A nanobody against a DUF4325 domain-containing protein

A threonine stood out at this site, offering a hydroxyl group on a helix face rich in alanine. It belonged to the target, a DUF4325 domain-containing protein from the Patescibacteria group, whose sequence here may cover only one domain.

Target sequence: MTIQISKYGSLLVSRPAGHDAYLSAKAYLLNDSLDKIELDFSGVEVMTPSWLDEFLTPLKKEYGNKVELKFIENPTVQASLATISASEGK

Starting nanobody (VHH), 121 residues: QVQLQESGGGLVQPGGSLRLSCAASGGSISNYVLSWVRQAPGEGREWVSSISADGKVIFYADSVKGRFTIARDNVKNTLYLLMDSLKSDDTAVYYCAKAEIEGGYKYVLHWGQGTQVTVSS

This is the structural model for those sequences.
């Protein structure tokens, strides 16, 4: 399945908003039988590491390598992804 | 393969300043997000700051906001961390890291060797 990240907004900056988006995705979109989860970052104008950490980190904990990233050319998306990876770099 | 070499660490008193450098060789850094991370003795690594490839998007950890400045010079192939108002809690080995996405879903981090910063009176 594909999750359009920009449906949660084009300015994705706060930790509470990221947490709410994750809970919404878990309640309405996600189930245990999914083979692949594609995250489509097209349409995102601004993202911060705080928002992304509340959404992506628990998603990867549950689904692991089933999570794929698409359309990550936006510099704030790339910098947020790198920041989360650097925080995990152990 | 891009190789990263940190320098500029040292011993400094509280309230002092240092400039760290991360020189890259074996390839250009111009297409990569770069980060500073630090590790205090007996602690896990703590992310400090990141800067986008074009330098326009910058993030700082709350613990260093207003005191540290990240900068890059893609022509000199170098990343910097300007540290002001240093506190004993800033004592750590500082690493620069280059991030890239591999295979469309895996972020791979390449680390330098680190430079020691010690803040004590």
């Amino acid at each position: 399945m594909t999750i359009q990240i920009s449906k949660y907004g084009s300015l994705l900056v706060s930790r509470p908003a990221g947490h709410d988006a994750y809970l919404s995705a878990k309640a309405y979109l996600l189930n245990d039988s999914l083979d692949k989860i594609e995250l489509d970052f097209s349409g995102v104008e601004v993202m911060t590491p705080s928002w992304l950490d509340e959404f992506l980190t628990p998603l990867k904990k549950e689904y692991g390598n089933k999570v794929e990233l698409k359309f990550i050319e936006n510099p704030t998306v790339q910098a947020s992804l790198a920041t989360i990876s650097a925080s995990e770099g152990k | 393969q891009v190789q990263l070499q940190e320098s500029g660490g040292g011993l400094v008193q509280p309230g002092g300043s240092l400039r760290l450098s991360c020189a890259a060789s074996g390839g250009s850094i111009s297409n990569y997000v770069l980060s500073w991370v630090r590790q205090a003795p007996g602690e896990g690594r703590e992310w400090v700051s990141s800067i986008s490839a074009d330098g326009k998007v910058i993030f700082y950890a709350d613990s260093v906001k207003g005191r540290f400045t990240i900068a890059r010079d893609n022509v000199k192939n170098t990343l910097y961390l300007l540290m002001d108002s240093l506190k004993s809690d800033d004592t750590a080995v500082y690493y620069c890291a280059k991030a890239e996405i591999e295979g469309g879903y895996k972020y791979v981090l390449h680390w330098g060797q680190g430079t020691q910063v010690t803040v004590s009176s």

All structures and binding changes came from computed predictions, and none was measured.

At the start, the binder's S50 hydrogen-bonded to that threonine, T83. Binder residues V33, W47, A99, Y107 and L109 covered the target helix from Q78 to S87, while V57 met target P75 and T76, and F59 met target T48, P49 and A79. In CDR3, I101 lay against target I72, Y105 rested on target E68, and G104 paired its backbone with that of target L69.

The first design modeled S to N at position 35, and it appeared to impair binding severely. The CDR1 serine had only grazed target A86, and with asparagine the nanobody could not be placed reliably. There may have been too little room beside the helix for a larger side chain. The starting design was kept.

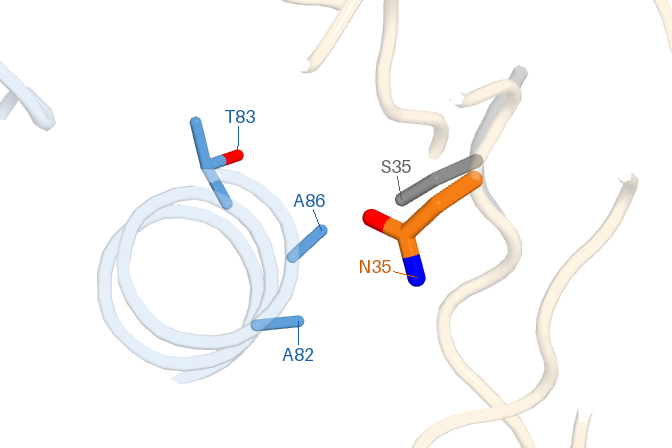
S to N at binder position 35, with the old side chain in gray, the new one in orange, and target A82, T83 and A86 in blue. In every panel, a dashed line is a polar contact in that particular model; a bond that most other predictions lack is treated as absent in the text.

With Y to T at position 105 and L to M at position 109, predicted binding improved. Both CDR3 positions kept their partners, T105 lying against target E68 and M109 against target S85 and A86. Flexible methionine may have fitted the helix better than branched leucine, but neither substitution was tested alone. Both were carried forward.

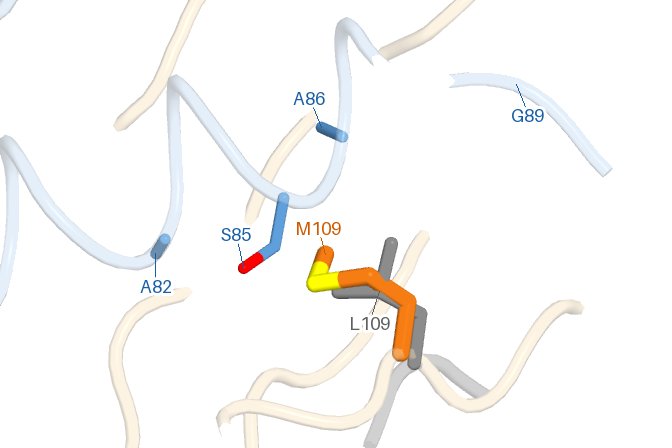
L to M at binder position 109, beside target A82, S85, A86 and G89.

Upon substitution of F to S at position 59 and M to E at position 109, the complex was predicted to form far less readily. Binder F59 in CDR2 had covered target P49 and A79, and M109 had covered target S85 and A86. No dependable arrangement emerged for the variant. Losing an aromatic ring or bringing a charge against the helix could each have been costly, and the pair was dropped.

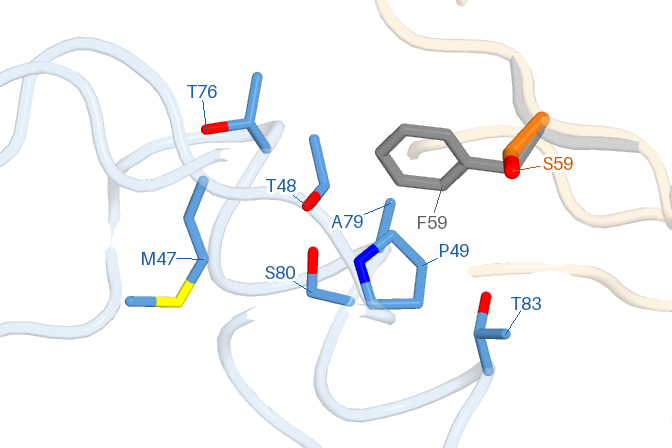
F to S at binder position 59, overlaid on the earlier design's pose, near target T48, P49, A79 and T83.

The next design modeled E to K at position 102, which appeared to enhance binding. Neither side chain made a lasting contact with the target, so the contacts did not explain the gain. The charge reversal might have altered the shape of CDR3 or its longer-range electrostatics. K102 joined T105 and M109 in the best design so far.

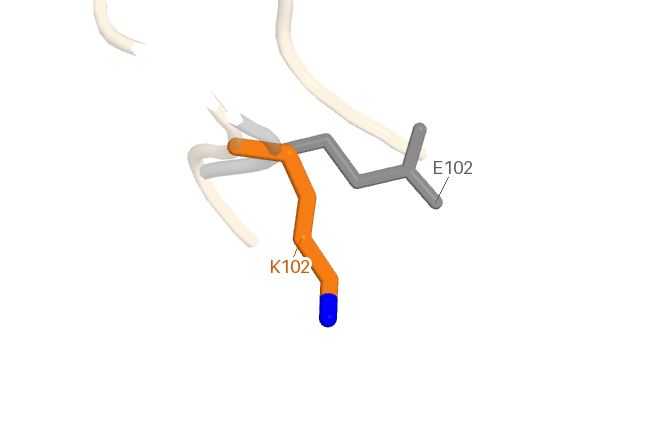
E to K at binder position 102, with no target residue near enough to be drawn.

With S to G at position 52 and T to P at position 105, predicted binding weakened. Binder position 52 lost its faint touch on target P75. P105 gave up the packing against target E68 and merely brushed K60, N65 and V67, although binder V57 gained contact with target A79. Glycine loosens a backbone and proline restricts it, so either loop could have been disturbed. Neither substitution was kept.

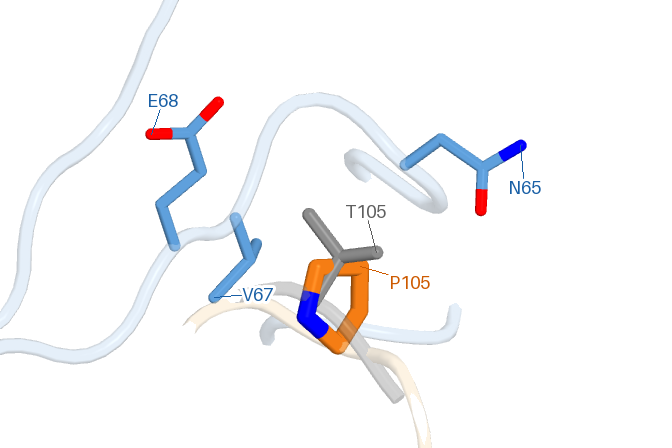
T to P at binder position 105, beside target N65, V67 and E68.

Upon substitution of S to W at position 35 and S to T at position 50, the modeled complex formed much less readily. Binder S35 had sat at the edge of target A86, and S50 had hydrogen-bonded to target T83, but now the nanobody's position was uncertain. Crowding by tryptophan would fit the earlier asparagine result, though threonine's extra methyl could also have interfered. Both serines stayed.

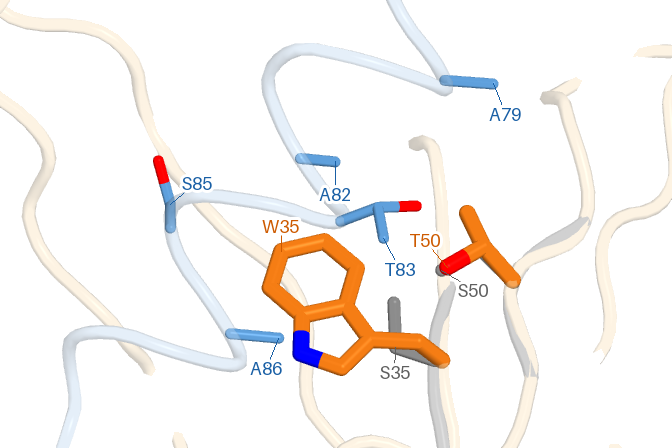
S to T at binder position 50 and S to W at position 35, overlaid on the earlier design's pose, near target A79, A82, T83 and A86.

Modeled next were G to K at position 104 and K to H at position 106, which appeared to strengthen binding. K104 preserved the backbone hydrogen bond with target L69, so that pairing did not require glycine. H106 lightly touched target K60, N65 and L69, whereas K106 had had no consistent partner. Binder Y107 gained packing against target I72, while T105 lost its packing against target E68. The loop may have settled differently, though neither substitution could be credited alone. Both entered the best design so far.

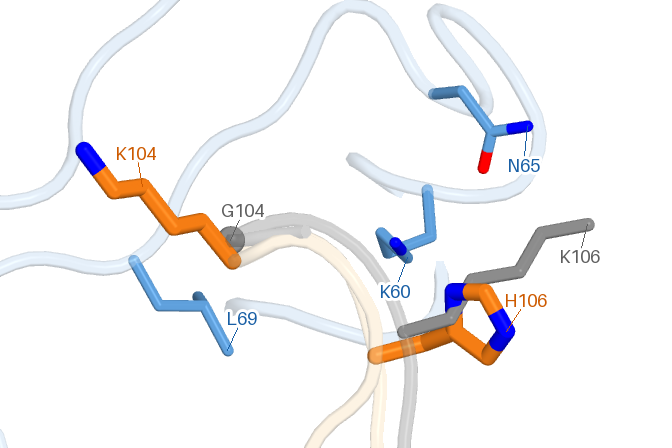
G to K at binder position 104 and K to H at position 106, with target K60, N65 and L69.

With Y to H at position 107, predicted binding weakened sharply. The tyrosine had lain against target I72, L81 and A82, whereas histidine only skimmed L69 and S85. Binder I101 picked up target L81, but the T105 backbone lost a hydrogen bond it had been making to target K60. The smaller, more polar ring probably covered the hydrophobic patch poorly. Y107 was retained.

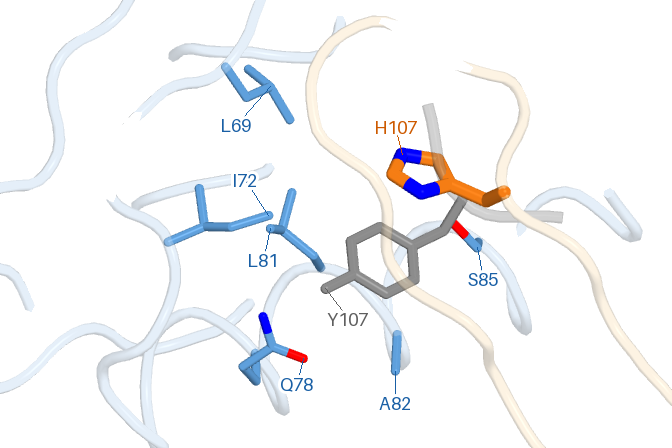
Y to H at binder position 107, among target L69, I72, L81, A82 and S85.

Upon substitution of T to D at position 105 and Y to R at position 107, the complex was expected to form far less readily. D105 made a salt bridge with target K60. R107 made another with target E88 and rested on S85, but it left the I72, L81 and A82 patch and approached the positive charge of K60. Binder I101 again reached target L81, and the backbone pairing with target L69 slipped from K104 to G103. The salt bridges apparently could not offset these disruptions, and the design was set aside.

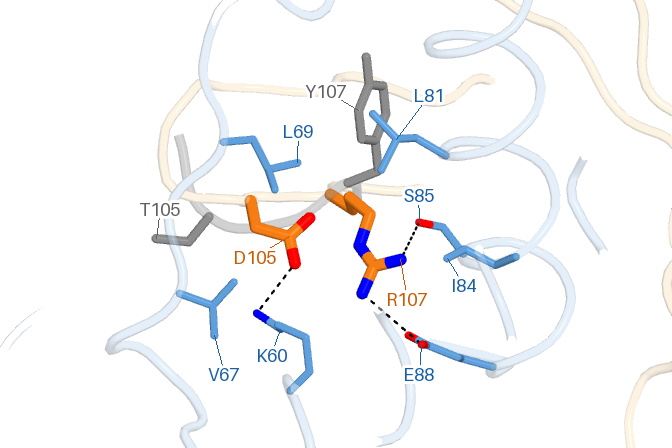
Y to R at binder position 107 and T to D at position 105, with target K60, L69, L81, S85 and E88.

Another design modeled Y to N at position 107 and M to N at position 109, and binding appeared greatly impaired. Y107 had covered the target's hydrophobic patch, and M109 had by then spanned target S85, A86 and K90. The variant gave no trustworthy complex, plausibly because short polar amides could not replace that packing. It was discarded.

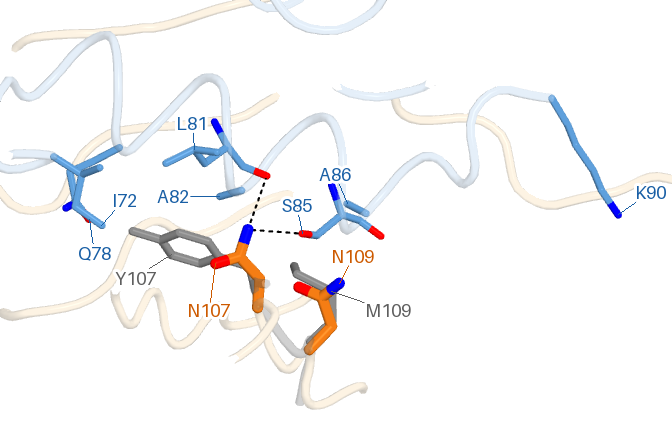
Y to N at binder position 107 and M to N at position 109, near target I72, L81, A82, S85, A86 and K90.

With V to I at position 33 and Y to G at position 107, computed binding fell steeply. V33 in CDR1 had fitted against target Q78, A79 and A82, next to the patch under Y107, and the variant could not be positioned with confidence. Removing the ring was a likely cause, given the histidine result, but the larger isoleucine may have contributed. Neither was adopted.

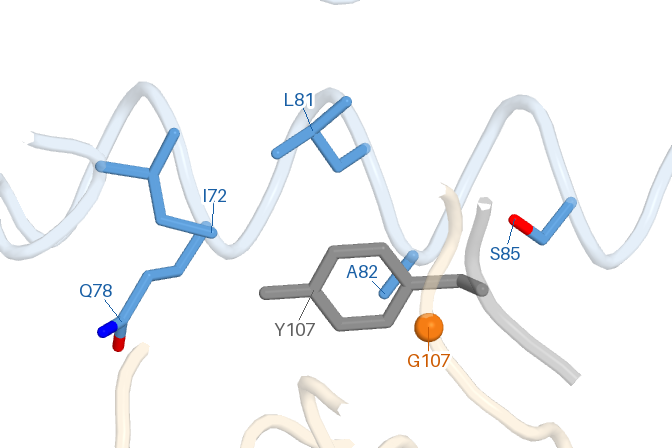
Y to G at binder position 107, with target I72, Q78, L81, A82 and S85.

Upon substitution of S to Y at position 50 and T to I at position 105, the predicted complex formed much less readily. S50 had hydrogen-bonded to target T83, and the T105 backbone to target K60. No reliable structure showed what became of either bond. A tyrosine may simply have been too large for the space beside T83, although its effect was not isolated. The best design so far stood.

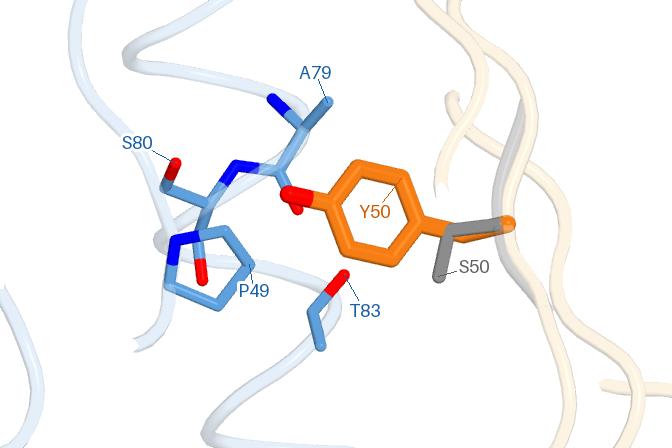
S to Y at binder position 50, overlaid on the earlier design's pose, near target P49, A79, S80 and T83.

When V to W at position 33 and S to K at position 50 were modeled, they appeared to impair binding heavily. The small original residues had sat close against the target helix, V33 at Q78, A79 and A82, and S50 at T83. The variant found no convincing placement, suggesting that one or both longer side chains held the helix away. Both were rejected.

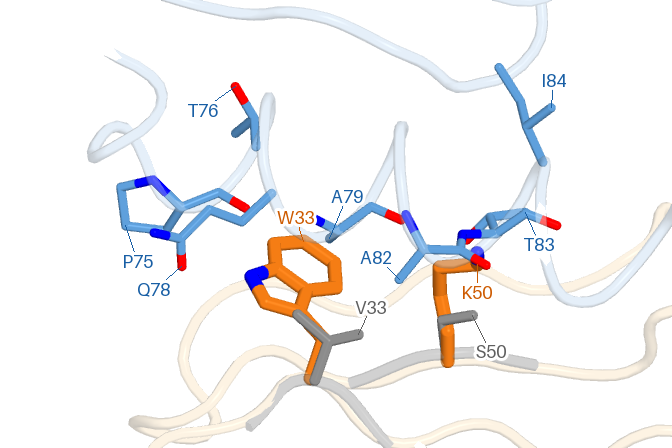
V to W at binder position 33 and S to K at position 50, overlaid on the earlier design's pose, near target Q78, A79, A82 and T83.

With T to S at position 105 and M to V at position 109, predicted binding weakened greatly. S105 retained the backbone hydrogen bond to target K60, while V109 kept target S85 but no longer reached A86 or K90. The contacts pointed toward the short, branched valine, without excluding a cost from serine. The pair was not carried forward.

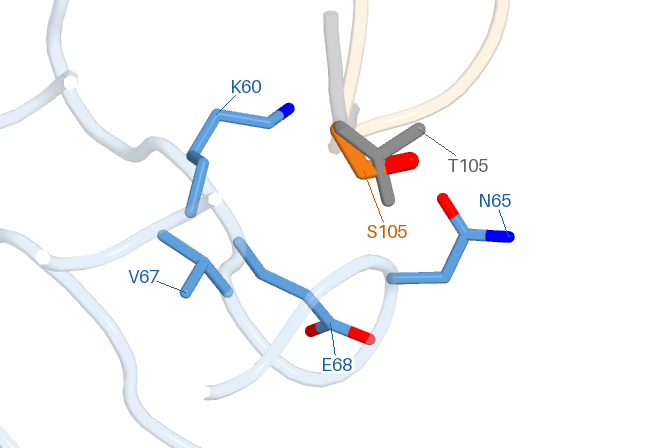
T to S at binder position 105, beside target K60, N65, V67 and E68.

Upon substitution of T to R at position 105 and V to N at position 108, the complex was computed to form far less readily. R105 traded the bond to target K60 for a hydrogen bond to the backbone of target N65, along with packing and a salt bridge at E68. Binder position 108 had no stable target contact before or after, but Y107 lost target I72. Either substitution might have shifted the loop at the tyrosine's expense, and neither was kept.

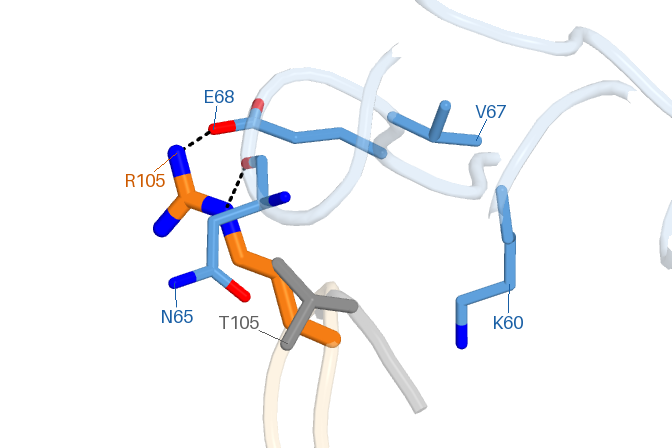
T to R at binder position 105, with target K60, N65, V67 and E68.

A further design modeled M to Y at position 109, and it appeared to impair binding strongly. The tyrosine kept target S85 and A86, lost K90, and lay against A82 while hydrogen-bonding to its backbone. Meanwhile, binder W47 lost target S87 and binder A99 lost target A82. The rigid ring seemed to gain its contacts by displacing its neighbors, and M109 was retained.

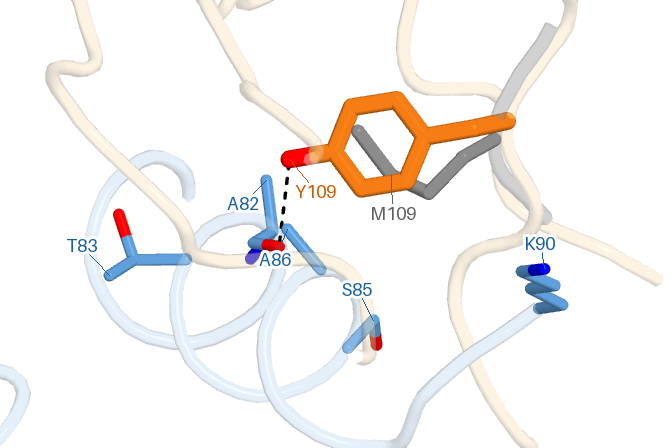
M to Y at binder position 109, beside target A82, T83, S85, A86 and K90.

The best design overall combined E to K at position 102, G to K at position 104, Y to T at position 105, K to H at position 106 and L to M at position 109, all in CDR3. Its predicted binding was far better than that of the start, with moderate confidence in the modeled interface.

Final sequence: QVQLQESGGGLVQPGGSLRLSCAASGGSISNYVLSWVRQAPGEGREWVSSISADGKVIFYADSVKGRFTIARDNVKNTLYLLMDSLKSDDTAVYYCAKAEIKGKTHYVMHWGQGTQVTVSS

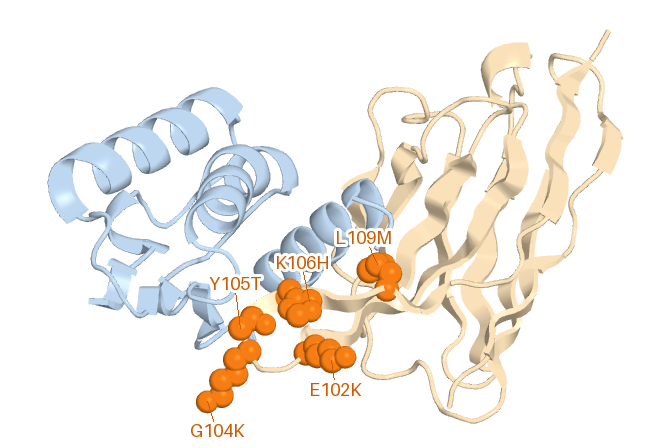
The whole final complex, with the target in pale blue, the binder in pale orange, and side chains that differ from the start as orange spheres.

Taken together, the predictions favored close, largely nonpolar packing along the target helix. They preferred tyrosine at binder position 107, over target I72, L81 and A82, and every design replacing it fared far worse. At position 109 they favored long, flexible methionine along target S85, A86 and K90, with leucine workable at the start. Small side chains suited the positions nearest the helix, namely binder V33, S35 and S50, the last bonded to target T83, although only position 35 was tested alone. Binder W47, V57, F59, A99 and W111 completed the packing, with no separate test of their roles.

At the other side of the site, the favored CDR3 used its backbone, K104 bonding to target L69 and T105 to target K60, and lysine was preferred to glutamate at position 102 without any steady contact. The predictions argued against added bulk at binder positions 33, 35 and 50, against short, charged or aromatic side chains at position 109, and against new salt bridges gained at the cost of the packing around Y107.